# Tuning a nanobody against archaeal ribosomal protein L38e

The binder covers a surface of the archaeal 50S ribosomal protein L38e made of a helix, two strands and a loop near the C-terminus. The patch mixes hydrophobic side chains with lysines and several glutamates, and the nanobody meets it mainly through its CDR2 and CDR3 loops. All structures and outcomes here are computed, not measured.

Target: MEVEIKEVNIMPEEITDVEKFLEIAKTRASECRIKKSGEHVKIKLRTPSKLYTLKTDSAHAEEILKQIEIEHIEM

Starting nanobody: EVQLLESGGGLVQAGDSLRLSCAASGRGASNLNVGWFRQAPGKEREFVAAITRIFDSTYYADSVKGRFTISRDNAKNTVYLQMNSLKPEDTAIYYCAAVRRLIYSRLRRRDYYDYWGQGTQVTVSS

Here is the predicted structure of the unmutated complex.
């Protein structure tokens, strides 16, 4: 029997303000995850307290990711 | 472990074209950001071009913009560098480099890349 520590799936807080999202990435985030489905892109920032999600398209996603200095993990 | 193999180098005359290939193999070879670097005699290894995995976005050193084109064939895990209008100043050993992580501000830095090929010589005579 395996003992698993399962992460509880919490609703991410959606952010639409790019400037605020970038501030979180610079100051609080430990992980940046990218989920691309066609032209739809979700950028997810993990912090000690919350998971923040920004939804955008490929072009805007890349411009945002250029400003994020932590590792980008493709989902 | 990822392995990179460059090919396509050679001796050409100024104004000619060459296409370099960087074939990736091994675990994780399909998930790489790839850069090309070159080292001329007596100089440090310098950035030439890069292509990102997730967006296929391309980046070029100013000295090669408009003459070189980087591209990717995902089915073959191969990245190409099309070099047109070659000049004697382009003479160098060309190295393919790769990394899984993506941090855009670091794509031009040689110390950012984890995997390196052995290089292929390009010589452009006048």
């Amino acid at each position: 029997m395996e003992v698993e520590i399962k992460e509880v799936n919490i609703m991410p807080e959606e952010i639409t303000d790019v400037e605020k999202f970038l501030e979180i990435a610079k100051t609080r985030a430990s992980e940046c995850r990218i989920k691309k489905s066609g032209e739809h892109v979700k950028i997810k920032l993990r912090t000690p307290s919350k998971l923040y999600t920004l939804k955008t398209d490929s072009a805007h996603a890349e411009e945002i990711l250029k400003q994020i200095e932590i590792e980008h993990i493709e989902m | 472990e990822v392995q990179l193999l460059e090919s396509g180098g050679g001796l050409v005359q100024a104004g000619d074209s060459l296409r370099l290939s960087c074939a990736a193999s091994g675990r994780g070879a399909s998930n790489l950001n790839v850069g090309w670097f070159r080292q001329a005699p007596g100089k440090e290894r310098e950035f030439v071009a890069a292509i990102t995995r997730i967006f296929d976005s391309t980046y070029y050193a100013d000295s090669v913009k408009g003459r070189f084109t980087i591209s990717r064939d995902n089915a073959k895990n191969t990245v190409y560098l099309q070099m047109n209008s070659l000049k004697p100043e382009d003479t160098a050993i060309y190295y393919c480099a790769a990394v899984r992580r993506l941090i855009y501000s670091r794509l031009r830095r040689r110390d950012y890349y984890d995997y390196w090929g052995q290089g292929t010589q390009v010589t452009v005579s006048s």

Numbering is sequential along each chain rather than following an antibody scheme. Each trial mutates the best design so far, called the reference. Residues belong to the binder unless identified as the target's.

## Trial 1: Tyr104→His + Arg106→Thr

In CDR3, Tyr104 hydrogen-bonds to target Glu62 and lies against Leu65, Lys66 and His72, while Arg106 forms a salt bridge with target Glu69. Does this pair of mutations damage binding?

Result: It does; predicted binding suffers, and no reliable pose emerges. A smaller ring and a lost positive charge could both contribute.

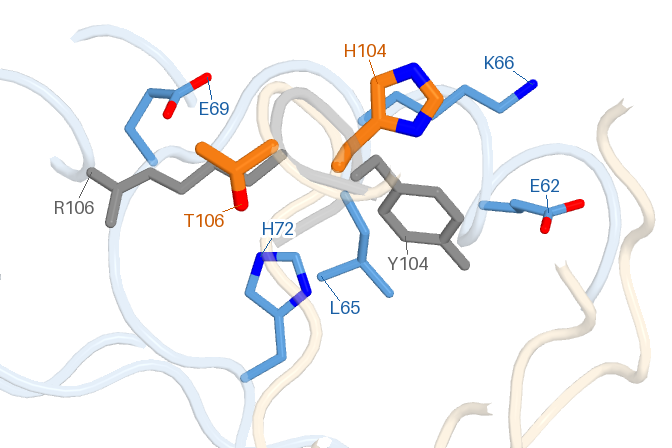
Tyr104→His + Arg106→Thr, laid onto the reference pose near target Glu62 and Glu69, with old side chains gray, new ones orange and target residues blue. These views use one predicted model apiece and draw its polar contacts as dashes; only those that persist from model to model count as bonds in the text.

## Trial 2: Leu102→Phe + Ile103→Leu

Leu102 meets target His72 through packing and a backbone hydrogen bond, and Ile103 rests on the target loop from Glu69 to Glu71. Do these mutations hurt or help?

Result: They help predicted binding, and this becomes the reference. Phe102 packs on target His72 and bonds to it backbone to backbone. Leu103 touches target Glu69 and Glu71, and Arg101 gains a salt bridge with the latter. Both new side chains are hydrophobic and may simply fit the loop better.

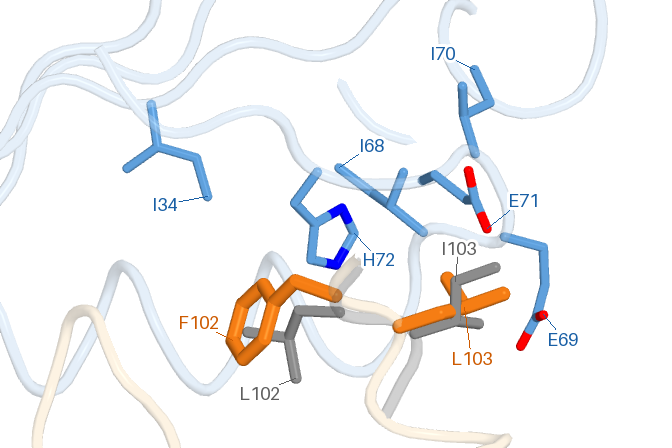
Leu102→Phe + Ile103→Leu beside target Glu69 to His72.

## Trial 3: Phe102→Arg + Tyr112→Lys

Phe102 sits on target His72, while Tyr112, later in CDR3, only grazes target Glu71. Should this pair be avoided?

Result: Yes, predicted binding drops sharply, and the binder's placement becomes uncertain. A flexible, charged arginine may be a poor substitute for the ring, though the lysine could also matter.

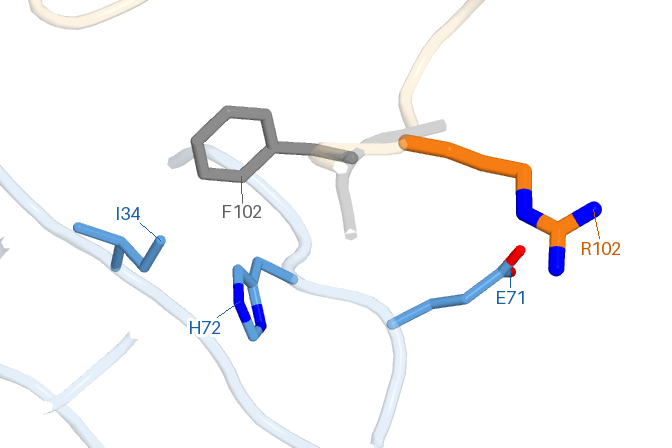
Phe102→Arg, laid onto the reference pose near target Ile34, Glu71 and His72.

## Trial 4: Phe102→Leu + Leu103→Asp

These neighbors cover target His72, Glu69 and Glu71. Does changing them damage binding?

Result: It does, severely, in the prediction, leaving no dependable pose. Leu102 served in the starting design, so suspicion falls on an aspartate facing two target glutamates.

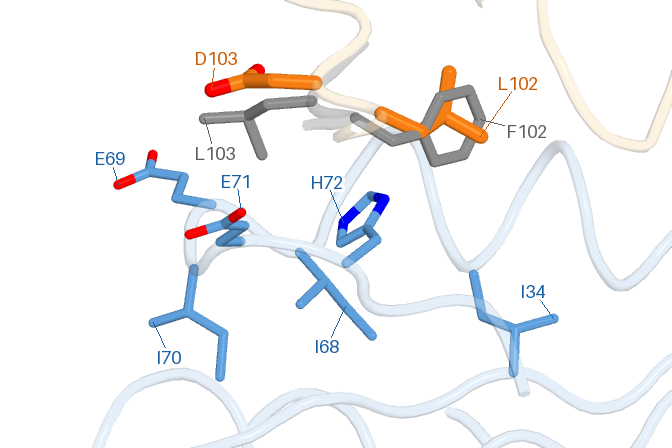
Phe102→Leu + Leu103→Asp beside target Glu69 to His72.

## Trial 5: Phe55→Ile + Leu103→Ile

Phe55, in CDR2, lies between the target's strands (Lys36, Val41) and helix (Ser58, Ala61, Glu62, Leu65). Leu103 touches target Glu69 and Glu71. Do the two isoleucines hurt or help?

Result: They hurt predicted binding badly, and the complex is poorly defined. Ile103 was present at the start, so the likelier cause is a branched side chain fitting poorly at 55.

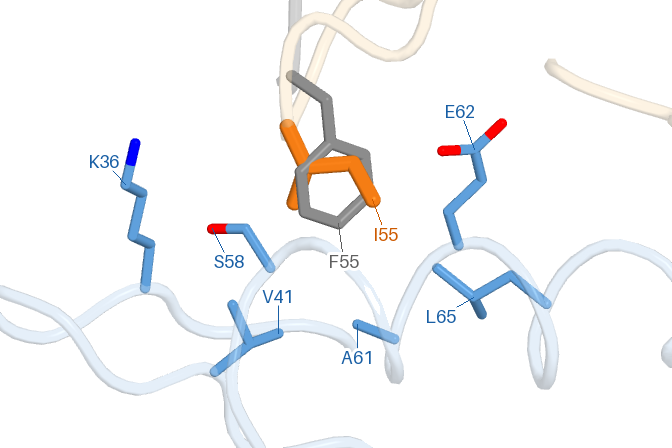
Phe55→Ile among target Lys36, Val41, Glu62 and Leu65.

## Trial 6: Arg53→Trp + Ile54→Lys

In CDR2, Arg53 brushes target Glu74, and Ile54 packs against target Ile34, Lys36 and Glu74. Should this pair be avoided?

Result: Yes, predicted binding falls steeply, with no trustworthy pose. Lys54 would put a charge beside the target's Ile34 and Lys36, and the bulky tryptophan may add strain.

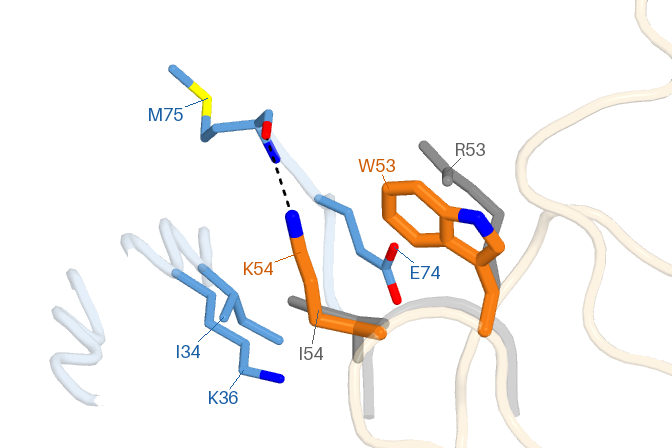
Arg53→Trp + Ile54→Lys near target Ile34, Lys36 and Glu74.

## Trial 7: Phe55→Met + Tyr112→Arg

Phe55 spans the target's strands and helix, and Tyr112 hardly reaches target Glu71. Do these mutations damage binding?

Result: They do; predicted binding is far weaker, and the pose is unresolved. Flexible methionine may not replace a rigid ring, but the arginine's share is unknown.

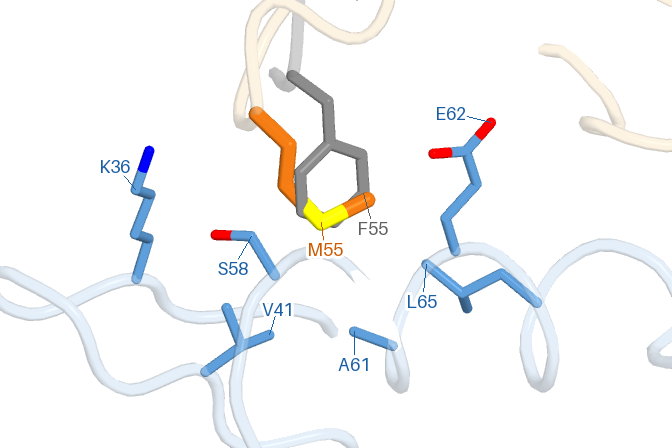
Phe55→Met among target Lys36, Val41, Glu62 and Leu65.

## Trial 8: Phe55→Tyr + Ser105→Arg

Phe55 contacts target Val41 and Leu65, among others, while Ser105 in CDR3 hydrogen-bonds to target Glu69. Does this pair hurt or help?

Result: It hurts predicted binding greatly, and no convincing pose appears. The added hydroxyl may not suit the hydrophobic patch, and arginine may be too long for serine's place.

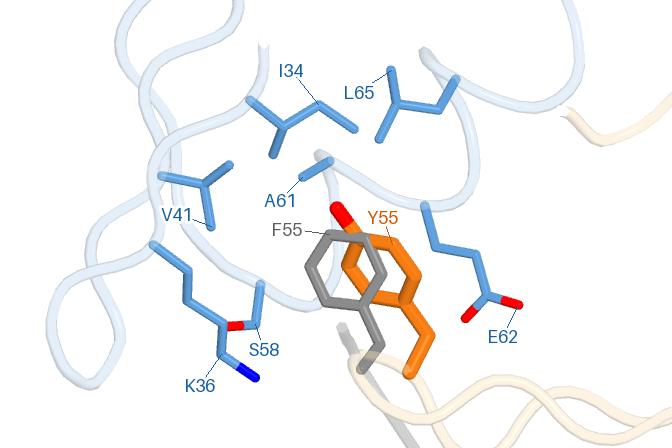
Phe55→Tyr near target Lys36, Val41, Glu62 and Leu65.

## Trial 9: Leu103→Val + Tyr112→His

Leu103 rests on target Glu69 and Glu71, and Tyr112 skims the latter. Should this pair be avoided?

Result: No, it boosts predicted binding greatly and becomes the reference. Val103 keeps the same partners, and His112 makes no lasting target contact. Arg101 loses its salt bridge but gains packing on target Ile73. These contacts do not explain so large a gain.

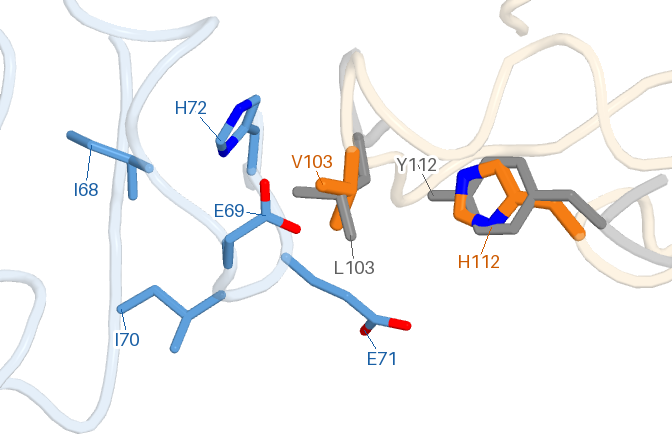
Leu103→Val + Tyr112→His, with target Ile68 to His72.

## Trial 10: Ile54→His + Arg100→Asn

Ile54 lies on target Ile34, Lys36 and Glu74, while Arg100 in CDR3 just reaches target His72. Do these mutations damage binding?

Result: They do, and the predicted loss is large. His54 hydrogen-bonds to target Glu74 but leaves Lys36, and Asn100 stays marginal. Even new salt bridges from Arg53 and Arg101 do not compensate, suggesting that hydrophobic packing at 54 matters more.

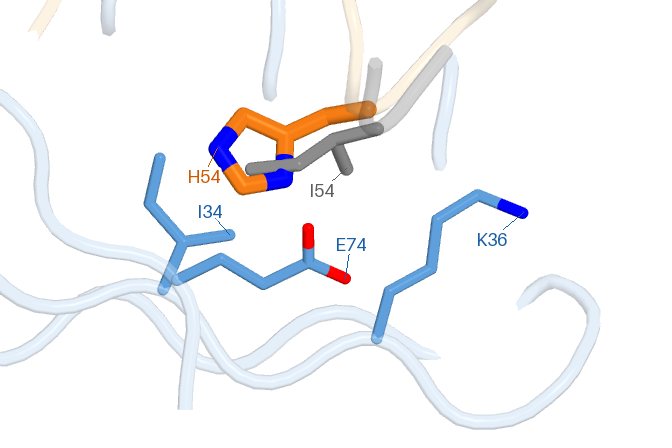
Ile54→His beside target Ile34, Lys36 and Glu74.

## Trial 11: Asn31→Arg + Tyr104→Arg

Asn31, in CDR1, has no regular target contact. Tyr104 touches target Glu62, Leu65, Lys66 and His72. Do the two arginines hurt or help?

Result: Neither; predicted binding is about the same, and the reference stays. The pose shifts, with Arg104 hydrogen-bonding to the target backbone at Glu69, Ile70 and His72, while Arg31 remains uninvolved. Ser57 and Tyr59 lose their bonds to target Glu62, so the gains and losses may cancel.

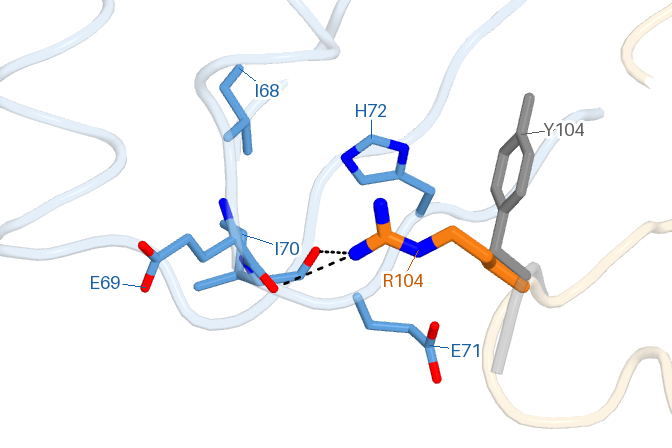
Tyr104→Arg near target Glu69, Ile70 and His72, with the old binder laid onto the new pose.

## Trial 12: Arg53→Asn + Phe55→Tyr

Arg53 lightly touches target Glu74, and Phe55 reaches both the target's strands and its helix. Should this pair be avoided?

Result: Yes, predicted binding drops a long way. Asn53 hydrogen-bonds to target Glu74, but Tyr55 retains only target Ser58 and Glu62. Losing the hydrophobic partners is a plausible cause.

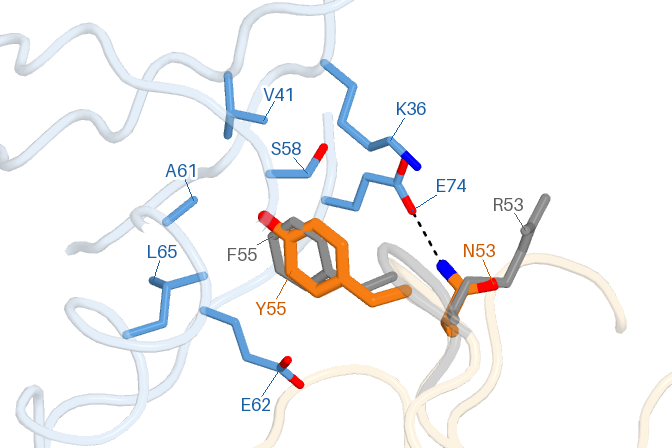
Arg53→Asn + Phe55→Tyr near target Ser58, Glu62, Leu65 and Glu74.

## Trial 13: Phe55→Pro

The Phe55 ring extends from target Lys36 and Val41 to Ala61 and Leu65. Does proline here damage binding?

Result: It does; predicted binding suffers. Pro55 touches only target Ser58 and Glu62, and Tyr104 loses its bond to that glutamate. Ile54 picks up target Lys35 and Val41, but in this setting that apparently cannot cover the loss.

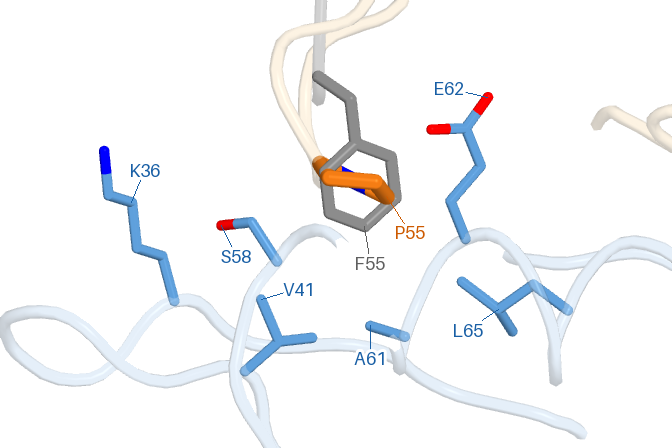
Phe55→Pro near target Val41, Ser58, Glu62 and Leu65.

## Trial 14: Val103→Leu

Val103 packs against target Glu69 and Glu71. Does leucine hurt or help?

Result: It helps predicted binding and is carried forward. Leu103 touches only target Glu69, but Phe102 gains a further hydrogen bond to target His72, and Arg53 a salt bridge with target Glu74. Leucine may seat the binder better. This design differs from that of trial 2 only by His112, so trial 9's gain traces to the histidine.

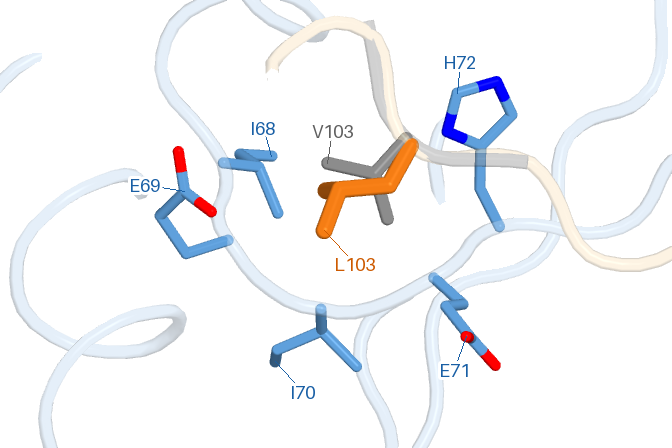
Val103→Leu beside target Glu69 to His72.

## Trial 15: Phe55→Leu + Phe102→Tyr

Phe55 lies on the target's Lys36 and helix, and Phe102 packs on and bonds to target His72. Should this pair be avoided?

Result: Yes, predicted binding is much poorer, with no settled pose. Either the lost ring at 55 or the added hydroxyl at 102 could be responsible.

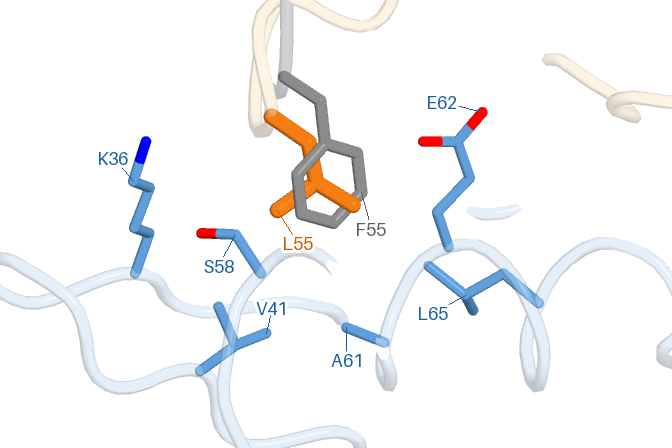
Phe55→Leu near target Lys36, Ala61, Glu62 and Leu65.

## Trial 16: Phe55→Pro + Tyr59→Val

Phe55 touches target Lys36, Ser58, Ala61, Glu62 and Leu65, while Tyr59 in CDR2 hydrogen-bonds to target Glu62. Do these mutations damage binding?

Result: They don't; predicted binding improves, making this the reference. Pro55 keeps the helix contacts, Ile54 reaches target Val41, and Leu103 spreads onto target Ile70 and Glu71. Val59 sits clear of the target, and Phe102 and Tyr104 each lose a hydrogen bond. Removing the bulky tyrosine may let proline settle against the helix, although position 103 also differs from trial 13.

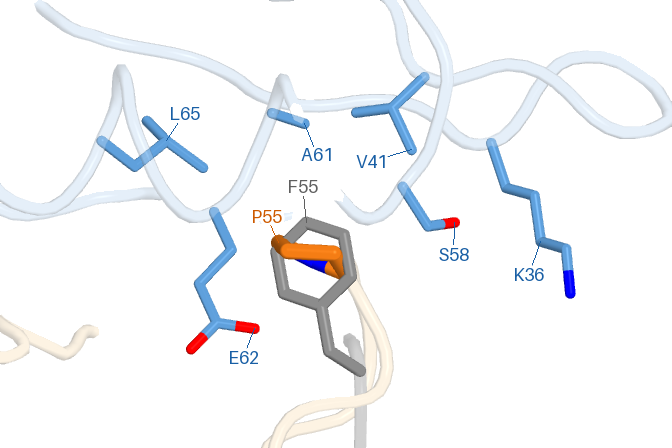
Phe55→Pro beside target Ser58, Ala61, Glu62 and Leu65.

## Trial 17: Arg53→Tyr

Arg53 now packs on target Glu74 and forms a salt bridge with it. Does tyrosine hurt or help?

Result: It hurts predicted binding. Tyr53 keeps the packing, and Asn31 gains a hydrogen bond to target Glu74, but the missing charge pair probably counts for more.

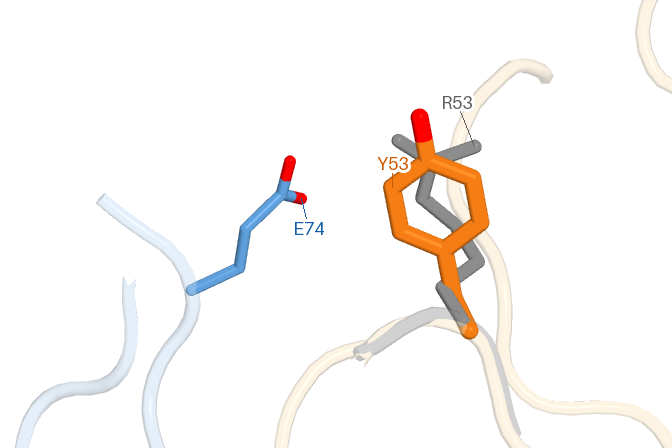
Arg53→Tyr beside target Glu74.

## Trial 18: Ile54→Asp + Leu103→Asn

Ile54 contacts target Ile34, Lys36, Val41 and Glu74, and Leu103 covers target Glu69 to Glu71. Should this pair be avoided?

Result: Yes, predicted binding drops heavily, and the binder cannot be placed with confidence. Both mutations make packing residues polar, and Asp54 may also repel target Glu74.

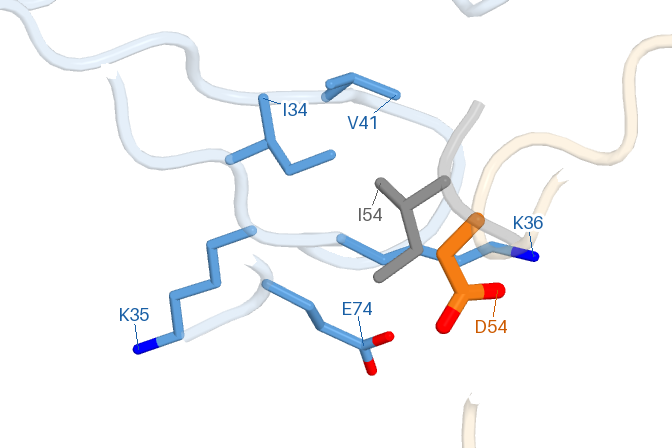
Ile54→Asp, laid onto the reference pose near target Ile34, Lys36, Val41 and Glu74.

## The best design

The design from trial 16 is the best overall, carrying Phe55→Pro + Tyr59→Val + Leu102→Phe + Ile103→Leu + Tyr112→His. Its interface is modelled with confidence, and it is predicted to bind far better than the start.

Final nanobody: EVQLLESGGGLVQAGDSLRLSCAASGRGASNLNVGWFRQAPGKEREFVAAITRIPDSTVYADSVKGRFTISRDNAKNTVYLQMNSLKPEDTAIYYCAAVRRFLYSRLRRRDHYDYWGQGTQVTVSS

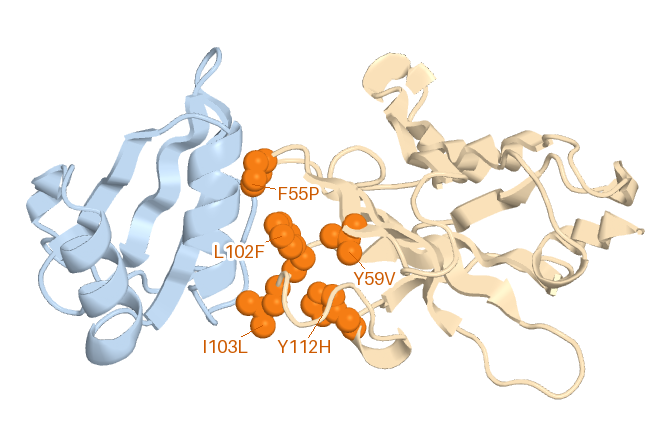
The final complex, target pale blue and binder pale orange, with side chains that differ from the start as orange spheres.

## What this target wants

In CDR2, the predictions favor arginine at 53 for target Glu74, hydrophobic isoleucine at 54 for target Ile34 and Val41, and a nonpolar ring at 55 against the helix. That ring can be phenylalanine, or proline in the setting of Val59 and Leu103. Ser57 supplies a hydrogen bond to target Glu62.

In CDR3, they favor phenylalanine at 102 on target His72 and leucine at 103 along the acidic loop, with Arg101 and Ser105 alongside. Tyr104 links the target's helix and loop, though arginine is tolerated in a shifted pose. Histidine at 112 helps without steady contact.

The predictions discourage polar or charged residues at 54 and 103, and tyrosine or open-chain hydrophobic residues at 55, although these were all tried in pairs. Despite the target's many glutamates, extra positive charge brings no predicted gain in these trials, and new hydrogen bonds do not reliably make up for lost packing.